# Editing an antibody against L-rhamnose mutarotase

Our target was L-rhamnose mutarotase from Catenulispora, an enzyme that interconverts the alpha and beta forms of L-rhamnose. The site was a largely helical surface, with a patch of alanines, glycines and a phenylalanine beside a run of charged residues.

Here is the target sequence: MRGVLVRVAIHTRLKPEGVTGYEQAHDDIPPEIPELLRAGGCTAWTIWRNGVDLFHLVECEDWEALRAFLADKDDDRAWQARVGVFRDFSLVGGDQPLPMIFELPEG

We started from this antibody Fv: VH: QVQLVQSGAEVKKPGSSVKVSCKASGGTFRIHFVHWVRQAPGQGLEWMGEIFPKFRVTDYNQRFKGRVTITADESTSTAYMELSSLRSEDTAVYYCARRTDDLSQHGLAIWGQGTLVTVSS VL: DIVMTQTPLSLSVTPGQPASISCRSSQSLVDSAGKTYLHWYLQKPGQSPQLLIYEVSNRASGVPDRFSGSGSGTDFTLKISRVEAEDVGVYYCMQSKKNPRTFGQGTKLEIK

Predicted structure:
């Protein structure tokens, strides 16, 4: 079953004092994390930052399955906890997929 | 209200293999890890391994060193644990277990009824 | 492997009295965000294990509030404020921070 890839956009937020630590953590990302993402059907994960706001674009086979797969993996739980200290979890609707309102048709 | 129903008790000779089944109903099977845990008579619990059915990703306790194989069949919502080269010390009750569908809750909340495997000459 | 050590291994309690079970891990179960991967199970006689407490102190669905968990790092405690006859069985702590997941040896709780 060669998957049709889906694209998922997510907005998350950092504490102001957490910006540097969050970026530094991603410079030293444990190699197990990209391996887990690929095992869970993820083919791309890009994060952009504006101030304290993070914008994630994820390409994967099945977002629900990827989330469930990662939720029980030791290495991902540890990684999320490590980077989570920098996050502002008061953002309403954070970590939930954003609705796509337009995609440019191929010509 | 997920339920896990396991196959019946088995009596095996040393050196043979056993394959225990764990059928899920009432929940989402394909996107949750199924874990296998065994308990020898009068002893504690020992984690054997896990499988994520959709991606068939497994991890095993190295104590079993290649004797355990865990598989899953999405079409029947059934996980399987096969233990080969059986020894008398493999006599145990074998459990399957999993979490609830709620990703915010952790721990193995749902357990099968257990399958007694007896290895005797 | 993370070794989980329970004390006591056996406990005899008069109904209505409190009970306390300790669990110690050979490695810290806490991550950098303070999340701790320690869980408690009860196996009643002749039954499968049942989840009591997840992540140190969160009661699983349907678990009475006389059960509570506490602890940090490597030292954890399960308390039963008032033991009832239905609480008889073997209690296990378990860590899920690293595979292989590992259990304590169990603590058998008996009445009287």
């Amino acid at each position: 079953m060669r998957g049709v890839l889906v694209r998922v956009a997510i907005h998350t937020r950092l504490k102001p004092e957490g910006v540097t630590g969050y970026e530094q953590a991603h410079d030293d990302i444990p190699p197990e994390i990209p391996e887990l993402l690929r095992a869970g059907g993820c083919t791309a994960w890009t994060i952009w930052r504006n101030g304290v706001d993070l914008f994630h674009l994820v390409e994967c086979e099945d977002w629900e399955a990827l989330r469930a797969f990662l939720a029980d993996k030791d290495d991902d739980r540890a990684w999320q906890a490590r980077v989570g200290v920098f996050r502002d979890f008061s953002l309403v609707g954070g970590d939930q997929p954003l609705p796509m309102i337009f995609e440019l048709p191929e010509g | 209200q997920v339920q896990l129903v396991q196959s019946g008790a088995e009596v095996k000779k040393p050196g043979s293999s056993v394959k225990v089944s764990c059928k899920a109903s009432g929940g989402t099977f394909r996107i949750h890890f199924v874990h296998w845990v065994r308990q020898a008579p009068g002893q504690g619990l020992e984690w054997m391994g896990e499988i994520f059915p959709k991606f068939r990703v497994t991890d095993y306790n190295q104590r079993f060193k290649g004797r355990v194989t865990i598989t899953a069949d999405e079409s029947t919502s059934t996980a399987y644990m096969e233990l080969s080269s059986l020894r008398s010390e493999d006599t145990a009750v074998y459990y399957c277990a999993r979490r609830t569908d709620d990703l915010s809750q952790h721990g193995l909340a749902i357990w099968g009824q257990g399958t007694l495997v007896t290895v005797s000459s | 492997d993370i070794v989980m050590t329970q004390t006591p291994l056996s406990l005899s309690v008069t109904p209505g009295q409190p009970a306390s079970i300790s669990c110690r891990s050979s490695q810290s179960l806490v991550d950098s965000a303070g999340k701790t991967y320690l869980h408690w199970y009860l196996q009643k006689p002749g039954q499968s294990p049942q989840l009591l407490i997840y992540e140190v102190s969160n009661r699983a669905s349907g678990v009475p509030d006389r059960f509570s968990g506490s602890g940090s790092g490597t030292d954890f405690t399960l308390k039963i404020s008032r033991v009832e006859a239905e609480d008889v069985g073997v209690y296990y702590c378990m860590q899920s921070k690293k595979n292989p997941r590992t259990f304590g040896q169990g603590t058998k709780l008996e009445i009287k």

I'll call its heavy chain HC and its light chain LC, and number residues sequentially along each chain. Every structure and every change in binding was a computational prediction, and none was confirmed by measurement.

At the start, HC F33, F52, F55 and V57 gathered around target F69, while HC R99 formed a salt bridge with target D72. Further along, LC Y37 lay against target R77, and LC D31 against target A81. Each variant was built on, and compared with, the best design so far, which I'll call the template.

## LC D31->R

We begin in CDR-L1, where LC D31->R was predicted to bind more weakly than the starting template. The aspartate had rested against target A81, but the arginine variant could not be placed reliably. A long, positive side chain may have been unwelcome so near target R77.

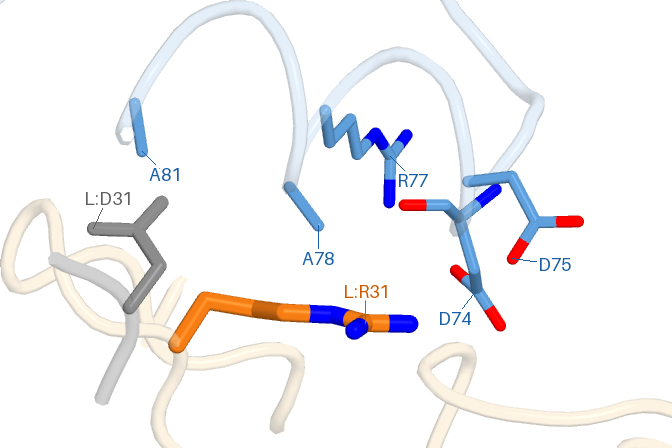
LC D31->R is shown near target D74, R77 and A81, with the old side chain gray, the new one orange and the target's residues blue. These views use one predicted model apiece and draw its polar contacts as dashes; a bond that most other predictions lack is treated as absent in the text.

## HC I31->W and HC F55->L

Pairing HC I31->W with HC F55->L gave a variant expected to be a weaker binder. The CDR-H1 isoleucine had touched target E64, A65 and A68, and the CDR-H2 phenylalanine had covered target G40, G41, A65 and F69. The new arrangement was uncertain. Tryptophan might have crowded the helix, or leucine covered too little surface, but we cannot separate the two.

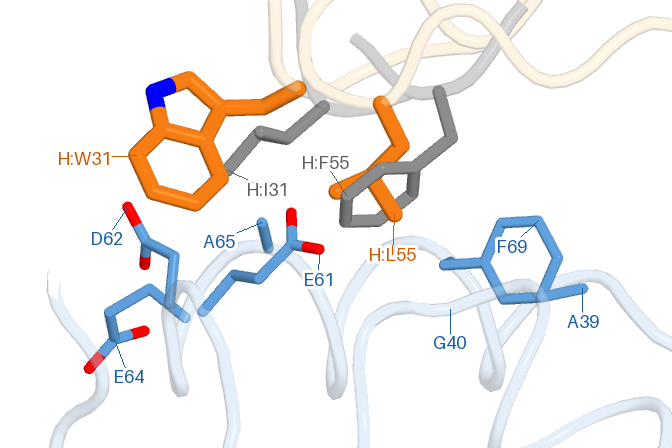
HC I31->W and HC F55->L appear with target G40, E64, A65 and F69.

## LC S32->A

With LC S32->A, the antibody was predicted to bind far more tightly. This CDR-L1 serine had only grazed target A81, R82 and V85, whereas alanine settled against A81. Removing the hydroxyl plausibly let the loop meet a nonpolar spot without burying a polar group. This variant became the template.

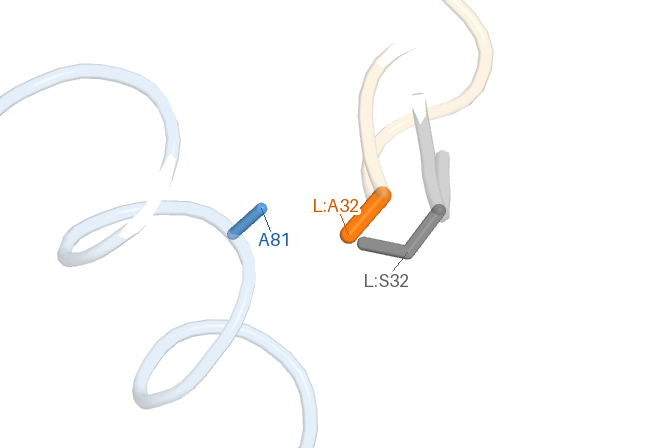
LC S32->A is drawn beside target A81, with the old binder laid onto the new pose.

## HC H106->F and LC K97->N

Next came HC H106->F with LC K97->N, and predicted binding stayed about the same. Both rings at HC 106 merely brushed the target. LC 97 kept its hydrogen bond to target R77, which makes sense for a bond made through the backbone. Elsewhere, LC D31 gained a salt bridge to that arginine while LC A32 and S96 lost contacts. The template stood.

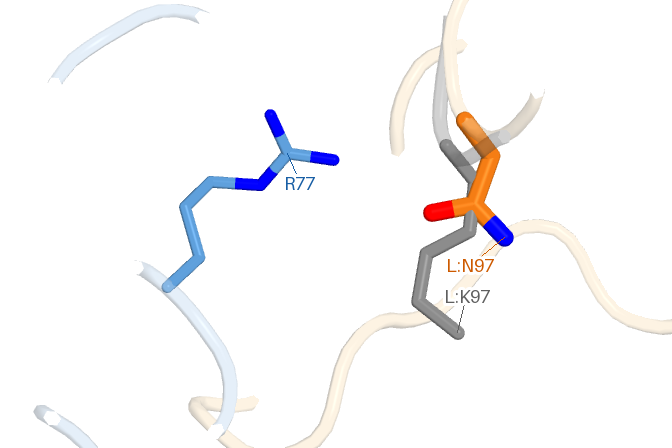
LC K97->N is shown with target R77.

## LC A33->T

The LC A33->T variant was expected to bind about as well as the template. Either residue sat against target A81, so there seemed to be room for a small branched side chain. LC K97 gained a salt bridge to target D74 and HC F55 reached target E61, but LC S96 lost its bond to target R77. The edit was not kept.

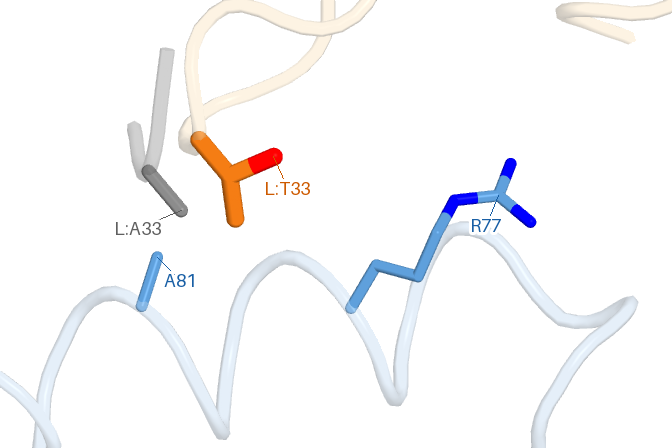
LC A33->T appears beside target R77 and A81.

## HC F55->S

Back in CDR-H2, HC F55->S was predicted to bind far more weakly. Think about what the ring had covered: target G40, G41, A65 and F69. Glycines and alanine leave an open surface on which a flat ring can lie. Serine probably could not fill that space, although there was no dependable structure to confirm it.

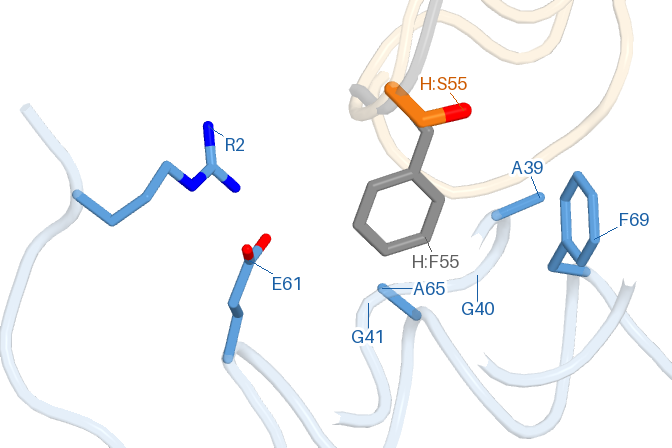
HC F55->S is shown with target G40, G41, A65 and F69.

## HC F52->M

A much weaker binder was expected from HC F52->M. This phenylalanine had pressed against target A65, A68 and F69, and the methionine variant's position remained unresolved. Methionine is hydrophobic too, so I would infer that the ring's shape and rigidity mattered.

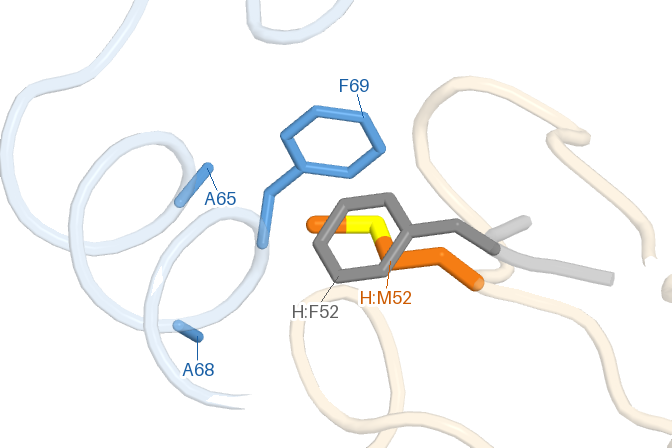
HC F52->M is drawn with target A65, A68 and F69.

## HC F55->R and LC Y37->F

Together, HC F55->R and LC Y37->F were predicted to make the antibody bind more weakly. The arginine stayed against target G40 and G41, hydrogen-bonded to the backbone of target R38 and A39, and formed a salt bridge with target E61. However, it gave up target A65 and F69. LC F37 still lay against target R77, but LC S96 and K97 lost their backbone bonds to it. Either edit could have been responsible, and the new polar contacts apparently did not compensate.

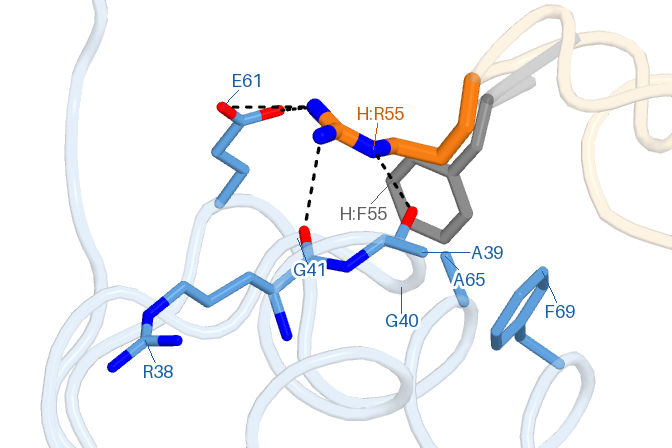
HC F55->R appears among target R38, A39, G40, G41, E61 and F69.

## LC Y37->T

On its own, LC Y37->T was expected to give a far weaker binder. Tyrosine had offered target R77 a broad aromatic face, a good partner for arginine's flat, charged end. Threonine hardly reached it. LC K35 and E55 picked up contacts with that arginine, but the backbone bonds from LC S96 and K97 disappeared, as did LC A32's contact with target A81.

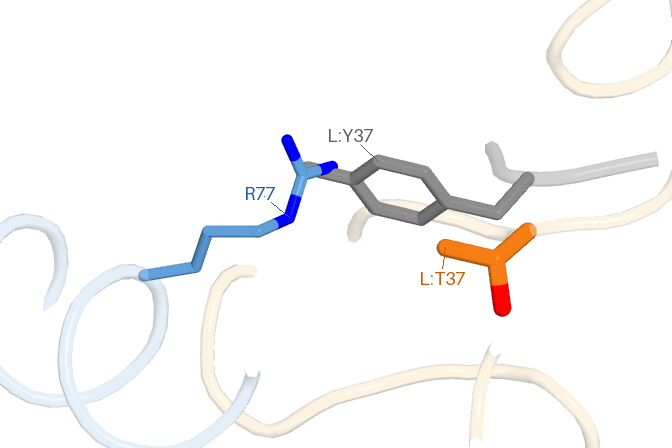
LC Y37->T is shown beside target R77.

## HC R99->K and HC S104->K

In CDR-H3, HC R99->K with HC S104->K left predicted binding essentially unchanged. HC K99 still touched target D72 but lacked the arginine's salt bridge. LC R101 formed one with that aspartate, perhaps making up the difference. Neither residue at HC 104 held a lasting target contact. The pair was not carried forward.

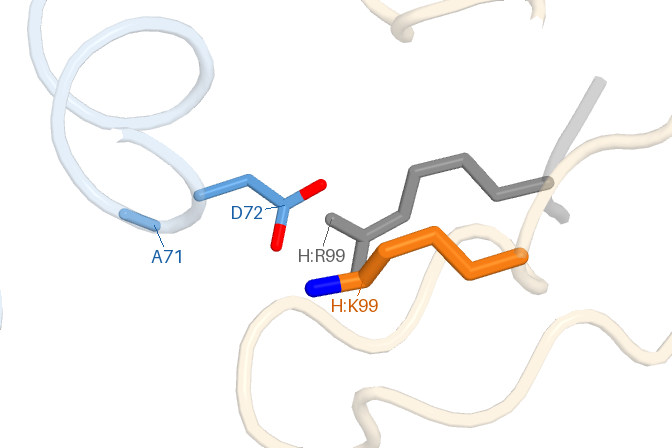
HC R99->K is drawn with target A71 and D72.

## LC Y37->S

The variant carrying LC Y37->S was predicted to bind much more weakly. Serine made no stable contact where tyrosine had met target R77, and LC A32, S96 and K97 lost the same contacts as with threonine. LC D31 gained a salt bridge to target R77 but also approached the like-charged target D74. Both small replacements suggested that the ring helped organize its surroundings.

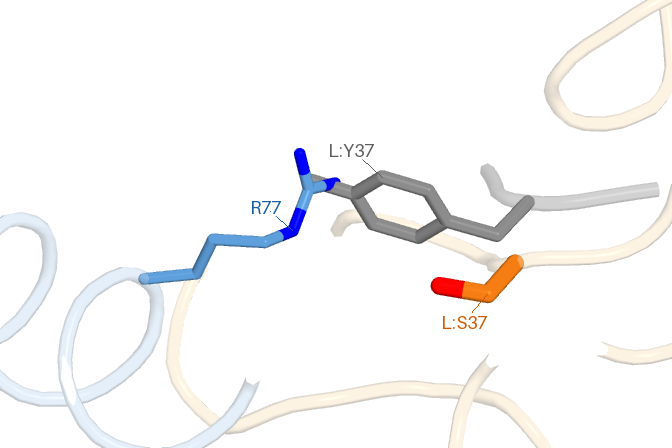
LC Y37->S appears next to target R77.

## HC H106->K and LC K98->N

Combining HC H106->K and LC K98->N produced what was expected to be a weaker binder. Both positions were peripheral: HC 106 still skimmed target A71 and D72, though no longer R77, and LC 98 lost a faint contact with target D74. Elsewhere, HC K54 left target D62 and HC L103 left target R67. These small shifts did not clearly explain the result.

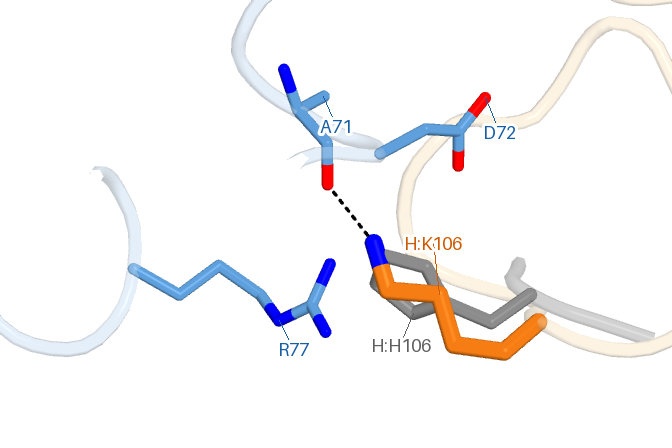
HC H106->K is shown with target A71, D72 and R77.

## HC R99->K and LC S96->T

When HC R99->K came with LC S96->T, the variant was predicted to bind more tightly. This time the lysine kept both the packing and the salt bridge with target D72. The CDR-L3 threonine preserved serine's backbone bond to target R77, and HC F55 slipped off target G41. The contacts therefore offered no clear reason for the gain, and neither edit was tried alone. Both entered the template.

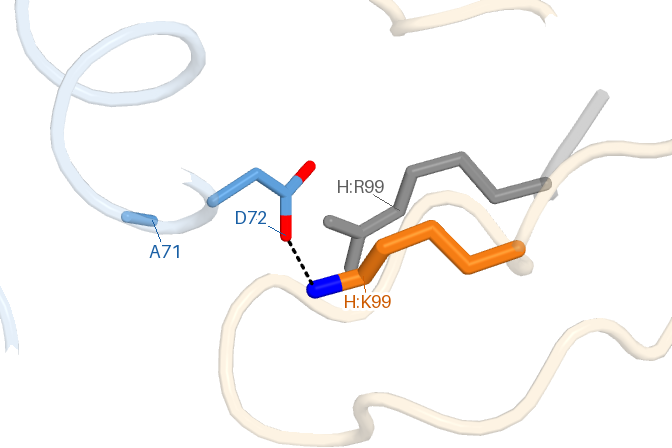
HC R99->K appears beside target A71 and D72.

## LC Y37->R and LC K98->Y

Against that template, LC Y37->R with LC K98->Y was expected to be a far weaker binder. The new arginine formed a salt bridge with target D74, but put a positive charge near target R77, where the ring had been. LC Y98 lost the lysine's light contacts, and HC K54 and K99 lost packing. Charge repulsion and the missing ring were plausible causes, though the pairing left that open.

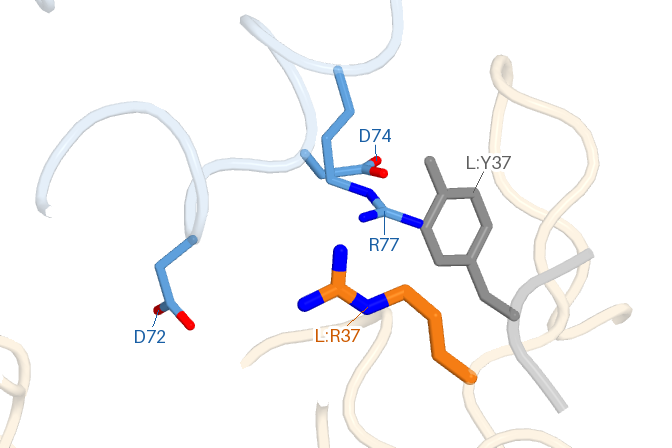
LC Y37->R is drawn with target D72, D74 and R77.

## LC A32->L

With LC A32->L, the antibody was predicted to bind about as tightly as the template. Leucine kept alanine's contact with target A81 and extended to target R82. The extra bulk seemed to fit without adding anything, so alanine stayed.

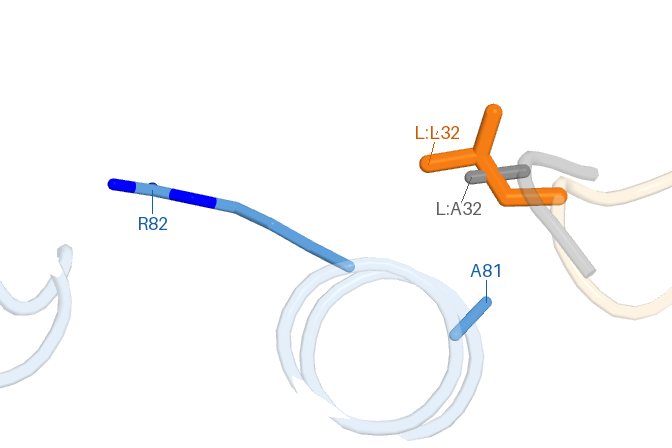
LC A32->L is shown with target A81 and R82.

## LC S32->A, HC R99->K and LC S96->T together

The best design overall carried these three edits and was predicted to bind far more tightly than the start, with moderate confidence in its modelled interface.

Here is its sequence: VH: QVQLVQSGAEVKKPGSSVKVSCKASGGTFRIHFVHWVRQAPGQGLEWMGEIFPKFRVTDYNQRFKGRVTITADESTSTAYMELSSLRSEDTAVYYCARKTDDLSQHGLAIWGQGTLVTVSS VL: DIVMTQTPLSLSVTPGQPASISCRSSQSLVDAAGKTYLHWYLQKPGQSPQLLIYEVSNRASGVPDRFSGSGSGTDFTLKISRVEAEDVGVYYCMQTKKNPRTFGQGTKLEIK

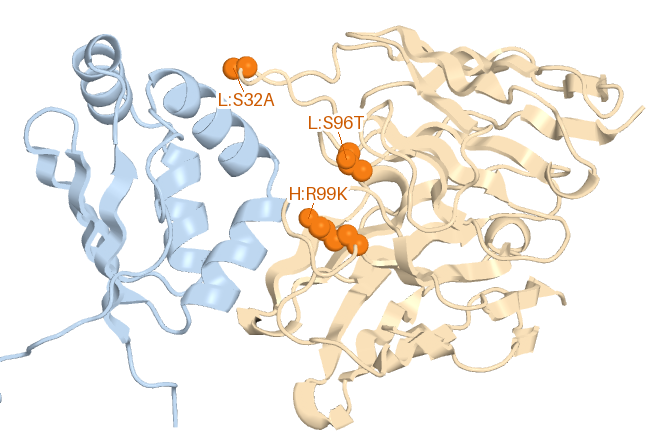
The whole final complex is shown with the target pale blue, the binder pale orange and the side chains that differ from the start as orange spheres.

So what did this target want from a binder? The predictions favored aromatic rings in two places: phenylalanines at HC 52 and 55 over the patch around target F69, and tyrosine at LC 37 against target R77. They also favored a nonpolar residue at LC 32 facing target A81, where alanine was enough. Lysine at HC 99, by target D72, and threonine at LC 96, with its backbone bond to target R77, were favored as a pair.

The predictions argued against trading those rings for small, flexible or charged side chains, even when a new salt bridge appeared, and against placing an arginine in CDR-L1 near target R77.